# Varying a nanobody against a Streptomyces RCK C-terminal domain-containing protein

A tryptophan, set in a helix, is the most distinctive residue of this site on a Streptomyces RCK C-terminal domain-containing protein. The site mixes small and aliphatic side chains with polar and acidic ones. Every structure and outcome here is computed, and none is measured.

Target sequence: MRLEVQVASGAGNLRSLQGWLRSDPQVRRSATVEVRGSSPRPGEMGTALDVLQLVTGNGWSAASFVLALVAWRQTRPQRPRVEIRRGDTVIILTDCLPEEIERATRALDADEGGEEEQAQ

Starting nanobody: QVQLVESGGGLVQAGGSLRLSCAASGFTSSYSIEGWYRQAPGKEREFVAAIYRIGGGTYYADSVKGRFTISRDNAKNTVYLQMNSLKPEDTAVYYCAVWDFSPGPGGRVRRYWGQGTQVTVSS

Predicted complex (target, then binder):
């Protein structure tokens, strides 16, 4: 699985996100997290933007990374806009309520399983 | 297994205050999101407030913003909802909820609900 993440407000946020993801033992053991430059997309102001690439092996779910991204975003003073890409699928995280997170992970990862249990 | 035990509901006059508690036992991941939903008679369950375990970010429904405050005590694994300036339209069964996200291979989303606590606001 390969995900690409862009974050508003520049390279400082991406470096912070990279460190955040690399500090998680599950991510550190089974994923590669790199920051790379990218070409401007169609319709943008022509500014090259740094992109965080996350590459992982088989059996990983997008839920793991969306959750880590959301948790990281909650530590930022301004809650910067986060854009997640997987192939042609693009998700923009806005309010990050649980329902939005579930929809985003479903859109990004066909292999992800979800489970609901009642507390007893 | 996660178990959620709500407390603090009851009858209160309009303008009054209540504090709801939700004590969680069992395993929750560091990526959990904890919150409160409510359901009035004849209506669908609606979002009230949520708090992220990491970072402590909070979110509120517009109808409660400025009146309700969600908080968390990490040592007690307990989430609180302080409800001030209560109105008759706040009358509902309030449910504690936890979204527990397990990262890694075979990662899972688990959703847990409490049994609910009644809040009744009289005029």
């Amino acid at each position: 699985m390969r995900l690409e993440v862009q974050v508003a407000s520049g390279a400082g946020n991406l470096r912070s996100l990279q460190g955040w993801l690399r500090s998680d033992p599950q991510v550190r053991r089974s994923a590669t997290v790199e920051v790379r430059g990218s070409s401007p997309r169609p319709g943008e102001m022509g500014t090259a933007l740094d992109v965080l690439q996350l590459v992982t092996g088989n059996g990983w779910s997008a839920a793991s990374f969306v959750l880590a991204l959301v948790a990281w975003r909650q530590t930022r003073p301004q809650r910067p806009r986060v854009e997640i890409r997987r192939g042609d699928t693009v998700i923009i995280l806005t309010d990050c309520l649980p329902e939005e997170i579930e929809r985003a992970t479903r859109a990004l990862d066909a292999d992800e399983g979800g489970e609901e249990e009642q507390a007893q | 297994q996660v178990q959620l035990v709500e407390s603090g509901g009851g009858l209160v006059q309009a303008g009054g205050s209540l504090r709801l508690s939700c004590a969680a036992s069992g395993f929750t991941s560091s990526y959990s999101i904890e919150g409160w939903y409510r359901q009035a008679p004849g209506k669908e369950r609606e979002f009230v407030a949520a708090i992220y375990r990491i970072g402590g970010g909070t979110y509120y429904a517009d109808s409660v913003k400025g009146r309700f405050t969600i908080s968390r005590d990490n040592a007690k694994n307990t989430v609180y909802l302080q409800m001030n300036s209560l109105k008759p339209e706040d009358t509902a069964v309030y449910y504690c909820a936890v979204w527990d996200f397990s990262p890694g291979p075979g990662g899972r989303v688990r959703r847990y609900w409490g049994q609910g606590t009644q809040v009744t606001v009289s005029s």

Numbering is sequential along each chain, not by an antibody scheme. Changes always refer to the binder, and each variant is compared with its parent, the best design so far.

## Tyr52 to Gly and Ile54 to Leu

In CDR2, Tyr52 lies against target Val70 and Gln74 and hydrogen-bonds to the Cys96 backbone, while Ile54 touches target Ala71. With both changes, predicted association deteriorates. No reliable pose emerges. Glycine cannot replace the ring's contacts, a plausible cause, though the changes come together.

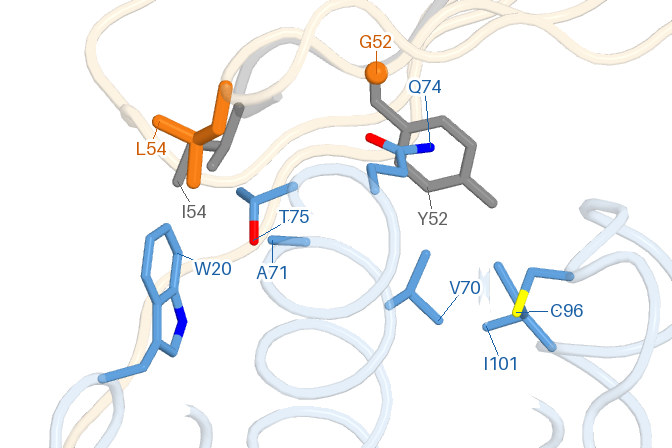
Tyr52 to Gly and Ile54 to Leu near target Val70, Ala71 and Gln74, with old side chains gray, new ones orange and target residues blue. Dashes in these pictures mark polar contacts in a single prediction; the text counts only contacts that most of the models share.

## Ile54 to Leu

Ile54, which touches target Ala71, now changes alone. The predicted verdict is stabilizing for binding, and this variant becomes the parent. Leu54 reaches both Ala68 and Ala71, so branching farther from the backbone may suit these small helical residues. This also implicates Gly52 in the previous loss.

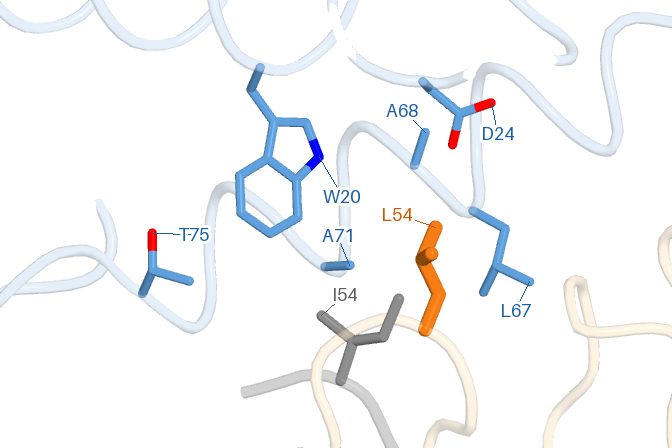
Ile54 to Leu beside target Ala68 and Ala71.

## Phe101 to Tyr

Phe101 in CDR3 nestles among target Ala63, Leu67, Ile101 and Glu102. The Tyr variant is a weaker predicted binder than the parent. Its placement is uncertain, but the added hydroxyl may lack room or a partner in this arrangement.

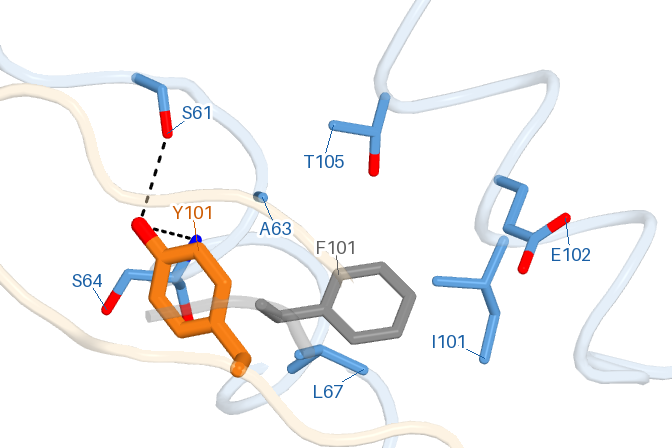
Phe101 to Tyr among target Ala63, Leu67, Ile101 and Glu102.

## Arg111 to Tyr

Arg111 in CDR3 forms a salt bridge with target Glu102. With Tyr, the modelled interaction suffers badly. No dependable pose remains to show whether the lost charge or the rigid ring is responsible.

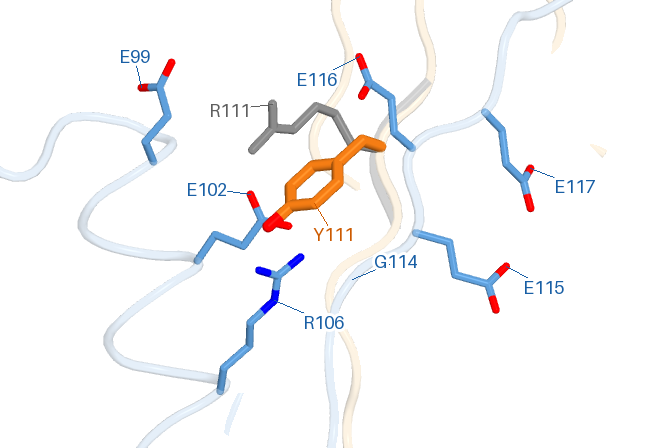
Arg111 to Tyr, laid onto the parent's pose, near target Glu99 and Glu102.

## Val109 to Leu

Val109 in CDR3 rests on target Glu102 and Thr105. Carrying Leu, the binder is essentially unchanged in predicted binding, and the parent stays. Leu109 touches only Glu102, so its extra carbon apparently adds nothing useful.

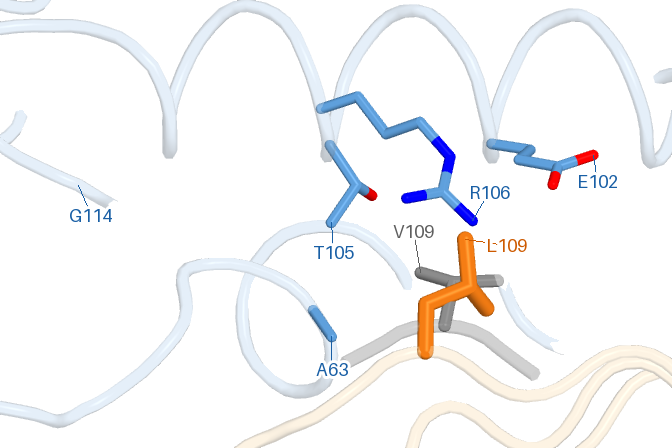
Val109 to Leu beside target Glu102 and Thr105.

## Phe101 to Tyr and Arg110 to Lys

Phe101 contacts target Ala63, Leu67, Ile101 and Glu102, whereas Arg110 in CDR3 has no lasting partner. With both changes, computed association weakens. The pose is again uncertain, and Lys110 evidently does not rescue Tyr101.

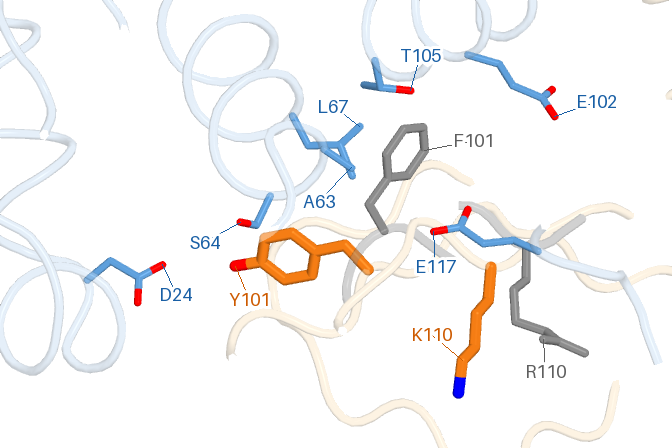
Phe101 to Tyr and Arg110 to Lys, with target Leu67, Glu102 and Glu117.

## Tyr59 to Asn and Phe101 to Tyr

Tyr59 in CDR2 leans on target Gln74 and Arg79, hydrogen-bonding to the latter, and Phe101 occupies its patch around target Leu67. The pair is predicted to stabilize binding and is carried forward.

The pose shifts. Asn59 hydrogen-bonds to the target Asp95 backbone, binder Thr58 gains a backbone hydrogen bond to target Arg79, and Tyr101 keeps only Leu67. Since Tyr101 alone loses ground, Asn59 makes the difference here, perhaps by letting CDR2 settle against the target's loops.

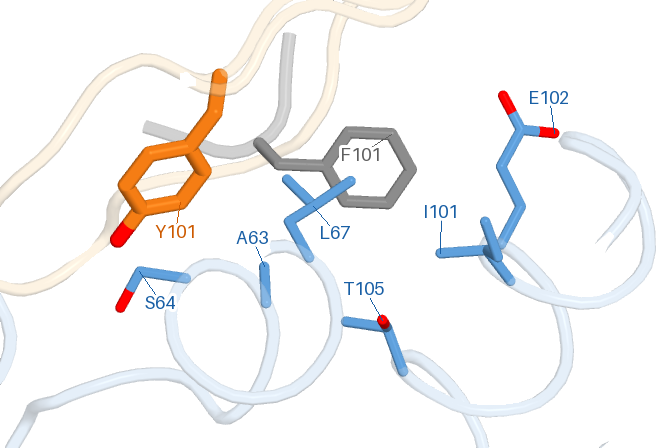
Phe101 to Tyr near target Ala63, Ser64 and Leu67.

## Trp99 to Arg and Arg110 to Met

Trp99 in CDR3 covers target Pro98 and Glu102 and hydrogen-bonds to that glutamate, while Arg110 has no regular contact. This variant is a much weaker predicted binder and has no convincing pose. Losing the broad indole surface is a likely, though unisolated, cause.

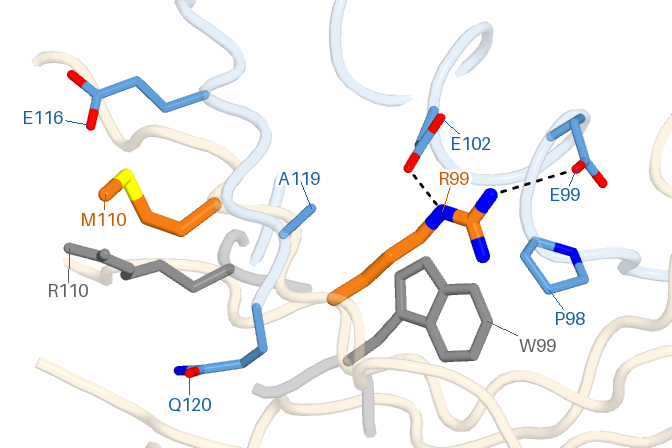
Trp99 to Arg and Arg110 to Met, with target Pro98, Glu99 and Glu102.

## Ile33 to Tyr and Tyr101 to Asn

Ile33 in CDR1 and Tyr101 both touch target Leu67. The modelled interaction suffers severely, and the binder cannot be placed reliably. Tyr33 may crowd the leucine, or the small, polar Asn101 may leave it uncovered.

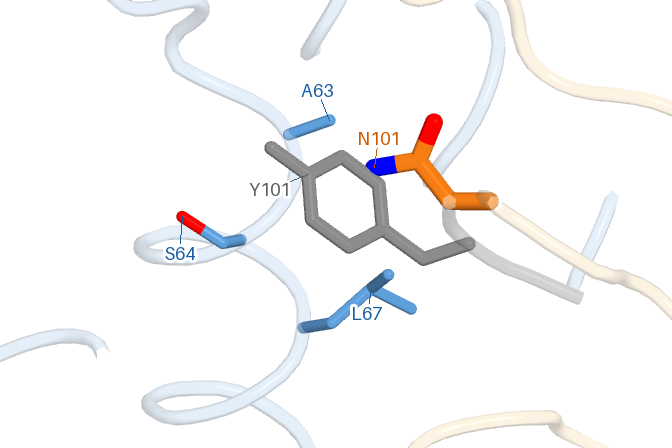
Tyr101 to Asn, laid onto the parent's pose, near target Ala63, Ser64 and Leu67.

## Tyr31 to Asn and Arg110 to Lys

Tyr31 in CDR1 spans target Asp24, Gln26, Ser64 and Leu67 and hydrogen-bonds to Asp24; Arg110 remains unengaged. Carrying both changes, the binder is impaired in predicted binding. Asn31 retains only Leu67 and Lys110 finds no partner, suggesting that the ring's reach matters.

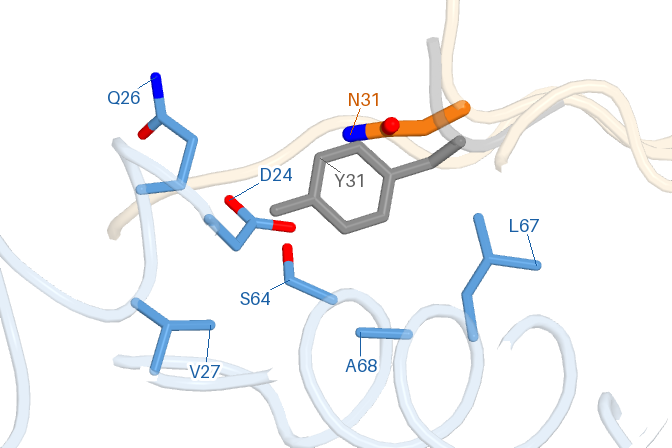
Tyr31 to Asn near target Asp24, Gln26, Ser64 and Leu67.

## Val109 to Ile and Arg110 to Lys

Val109 now only grazes target Glu102, and Arg110 has no stable contact. With these changes, predicted association improves, giving a new parent. Ile109 reaches target Ala63, Leu67, Glu102 and Thr105, while Lys110 stays free. Fuller packing may explain the gain, although neither change is tested alone.

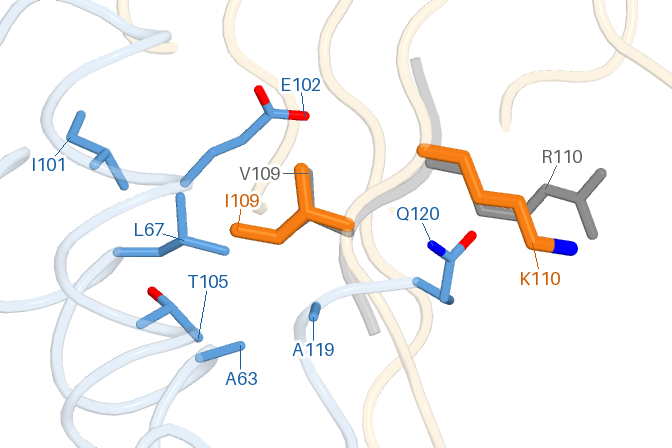
Val109 to Ile and Arg110 to Lys, with target Ala63, Leu67, Glu102 and Thr105.

## Leu54 to Arg and Gly104 to Ala

Leu54 sits on target Ala68 and Ala71, and Gly104 in CDR3 brushes target Trp60. The computed verdict is neutral, so the parent stays. Arg54 keeps Ala71, lies against Trp20, hydrogen-bonds to its backbone and forms a salt bridge with Asp24. Ala104 still only brushes Trp60. The cost of stripping water from the charges may offset the new bonds.

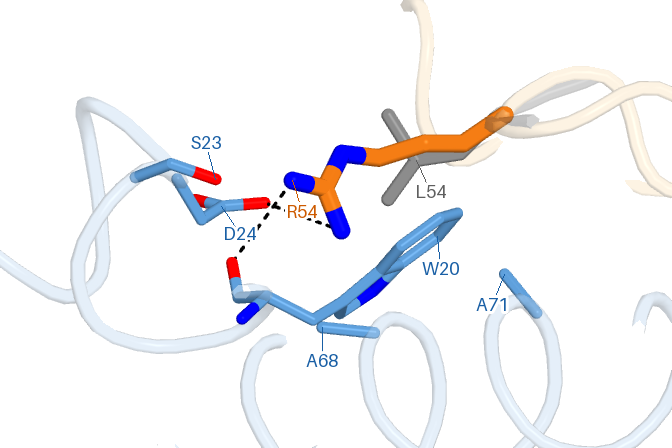
Leu54 to Arg near target Trp20, Asp24 and Ala71.

## Arg111 to Glu

Arg111 still pairs with target Glu102. The Glu variant is a roughly equivalent predicted binder and is not kept. It puts like charges close together, so the contacts do not explain the tolerance. The salt bridge appears dispensable, and the earlier loss with Tyr may reflect the ring's shape.

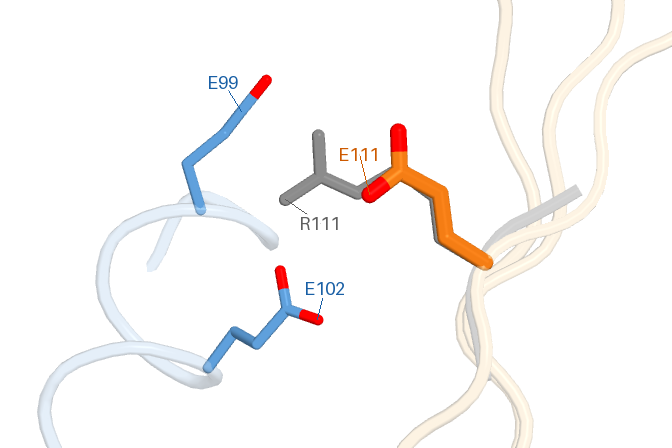
Arg111 to Glu beside target Glu99 and Glu102.

## Leu54 to Ile and Asn59 to Tyr

Leu54 contacts target Ala68 and Ala71, and Asn59 bonds to the target Asp95 backbone. When both revert, the predicted interaction suffers greatly. Ile54 touches Trp20 and Ala71, while Tyr59 meets Leu97 and hydrogen-bonds to Gln74. The Asp95 bond and the link from binder Thr58 to target Arg79 disappear, suggesting that CDR2 sits less well.

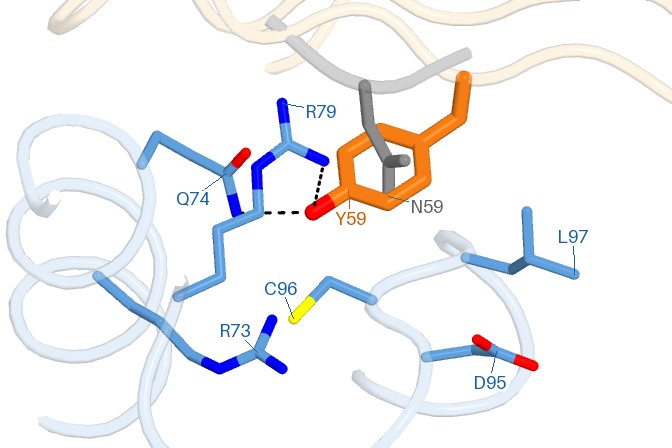
Asn59 to Tyr near target Gln74, Asp95 and Leu97.

## Asn59 to Tyr and Tyr101 to Phe

Asn59 holds the target Asp95 backbone, and Tyr101 lies on target Ala63, Ser64 and Leu67. Carrying both reversions, the binder is heavily impaired in modelled binding. Phe101 keeps the same neighbors, but Tyr59 trades Asp95 for Gln74, Cys96 and Leu97. As in the previous variant, losing Asn59 is the likely cause.

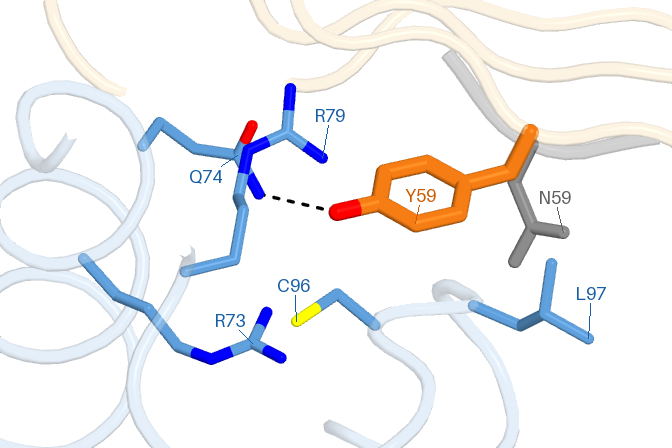
Asn59 to Tyr, with the parent laid onto the new pose, near target Gln74, Cys96 and Leu97.

## Thr28 to Ile and Pro103 to Gly

Thr28 in CDR1 has no consistent contact, and Pro103 in CDR3 touches target Gln26. With both changes, computed association strengthens, and the variant becomes the parent.

Ile28 stays unengaged, and Gly103 only skims target Ser61 and Ser64. Elsewhere, Tyr31 gains a hydrogen bond to the target Gln26 backbone and Tyr101's backbone gains one to target Ser64, while Tyr37 and Trp99 lose theirs to target Glu99 and Glu102. Glycine's flexibility may let CDR3 resettle, but neither change is isolated.

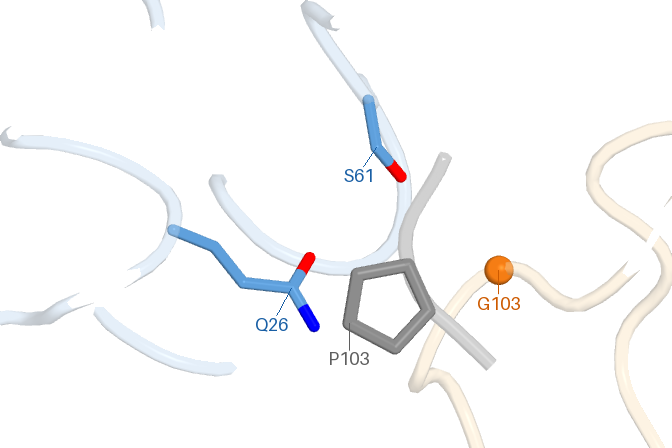
Pro103 to Gly near target Gln26 and Ser61.

## Gly57 to His and Tyr101 to Met

Gly57 in CDR2 lightly touches target Gln74 and Thr75. Tyr101 contacts target Ala63, Leu67, Pro98 and Ile101, with hydrogen bonds to Ser64 and the Pro98 backbone. The pair is predicted to be strongly destabilizing.

The pose moves: His57 meets Gln74, Met101 touches only Ile101 and Thr105, and binder Tyr31 loses its packing on target Asp24 and Gln26. Removing the ring may unseat the binder, though added bulk at 57 could contribute.

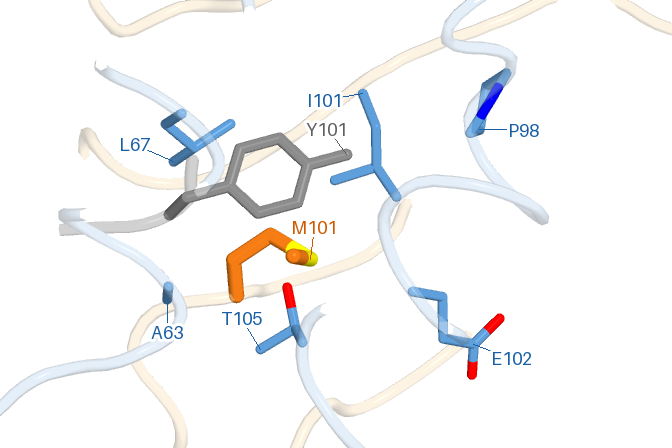
Tyr101 to Met near target Leu67, Pro98, Ile101 and Thr105.

## The resulting design

The best design is the Thr28 to Ile and Pro103 to Gly variant, which inherits Leu54, Asn59, Tyr101, Ile109 and Lys110. It is predicted to bind far better than the start, with a confidently modelled interface.

Final sequence: QVQLVESGGGLVQAGGSLRLSCAASGFISSYSIEGWYRQAPGKEREFVAAIYRLGGGTNYADSVKGRFTISRDNAKNTVYLQMNSLKPEDTAVYYCAVWDYSGGPGGRIKRYWGQGTQVTVSS

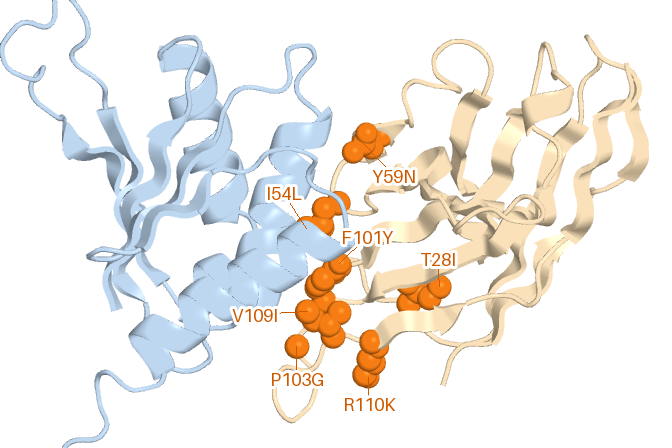
The final complex, with the target pale blue, the binder pale orange and side chains that differ from the start as orange spheres.

## What this target wants

The predictions favor aromatic side chains across the target's helices: Tyr31 by Asp24 and Gln26, Tyr52 over Val70 and Gln74, Trp99 on Pro98, and Tyr101 between Leu67 and Pro98. Every variant removing one of these rings fares worse, though always with a second change.

They also favor Leu over Ile at binder position 54, against target Ala68 and Ala71, and a short, polar Asn59 that reaches the target Asp95 backbone. Tyr101 succeeds only alongside Asn59. Ile109 and Gly103 belong to favored pairs, without individual proof.

Charge pairing seems less important, since adding a salt bridge at 54 or breaking one at 111 leaves predicted binding about level. The predictions argue against Tyr at 111, against restoring Tyr59 once the pose has shifted, and against pairing a bulky residue at 33 with a small one at 101.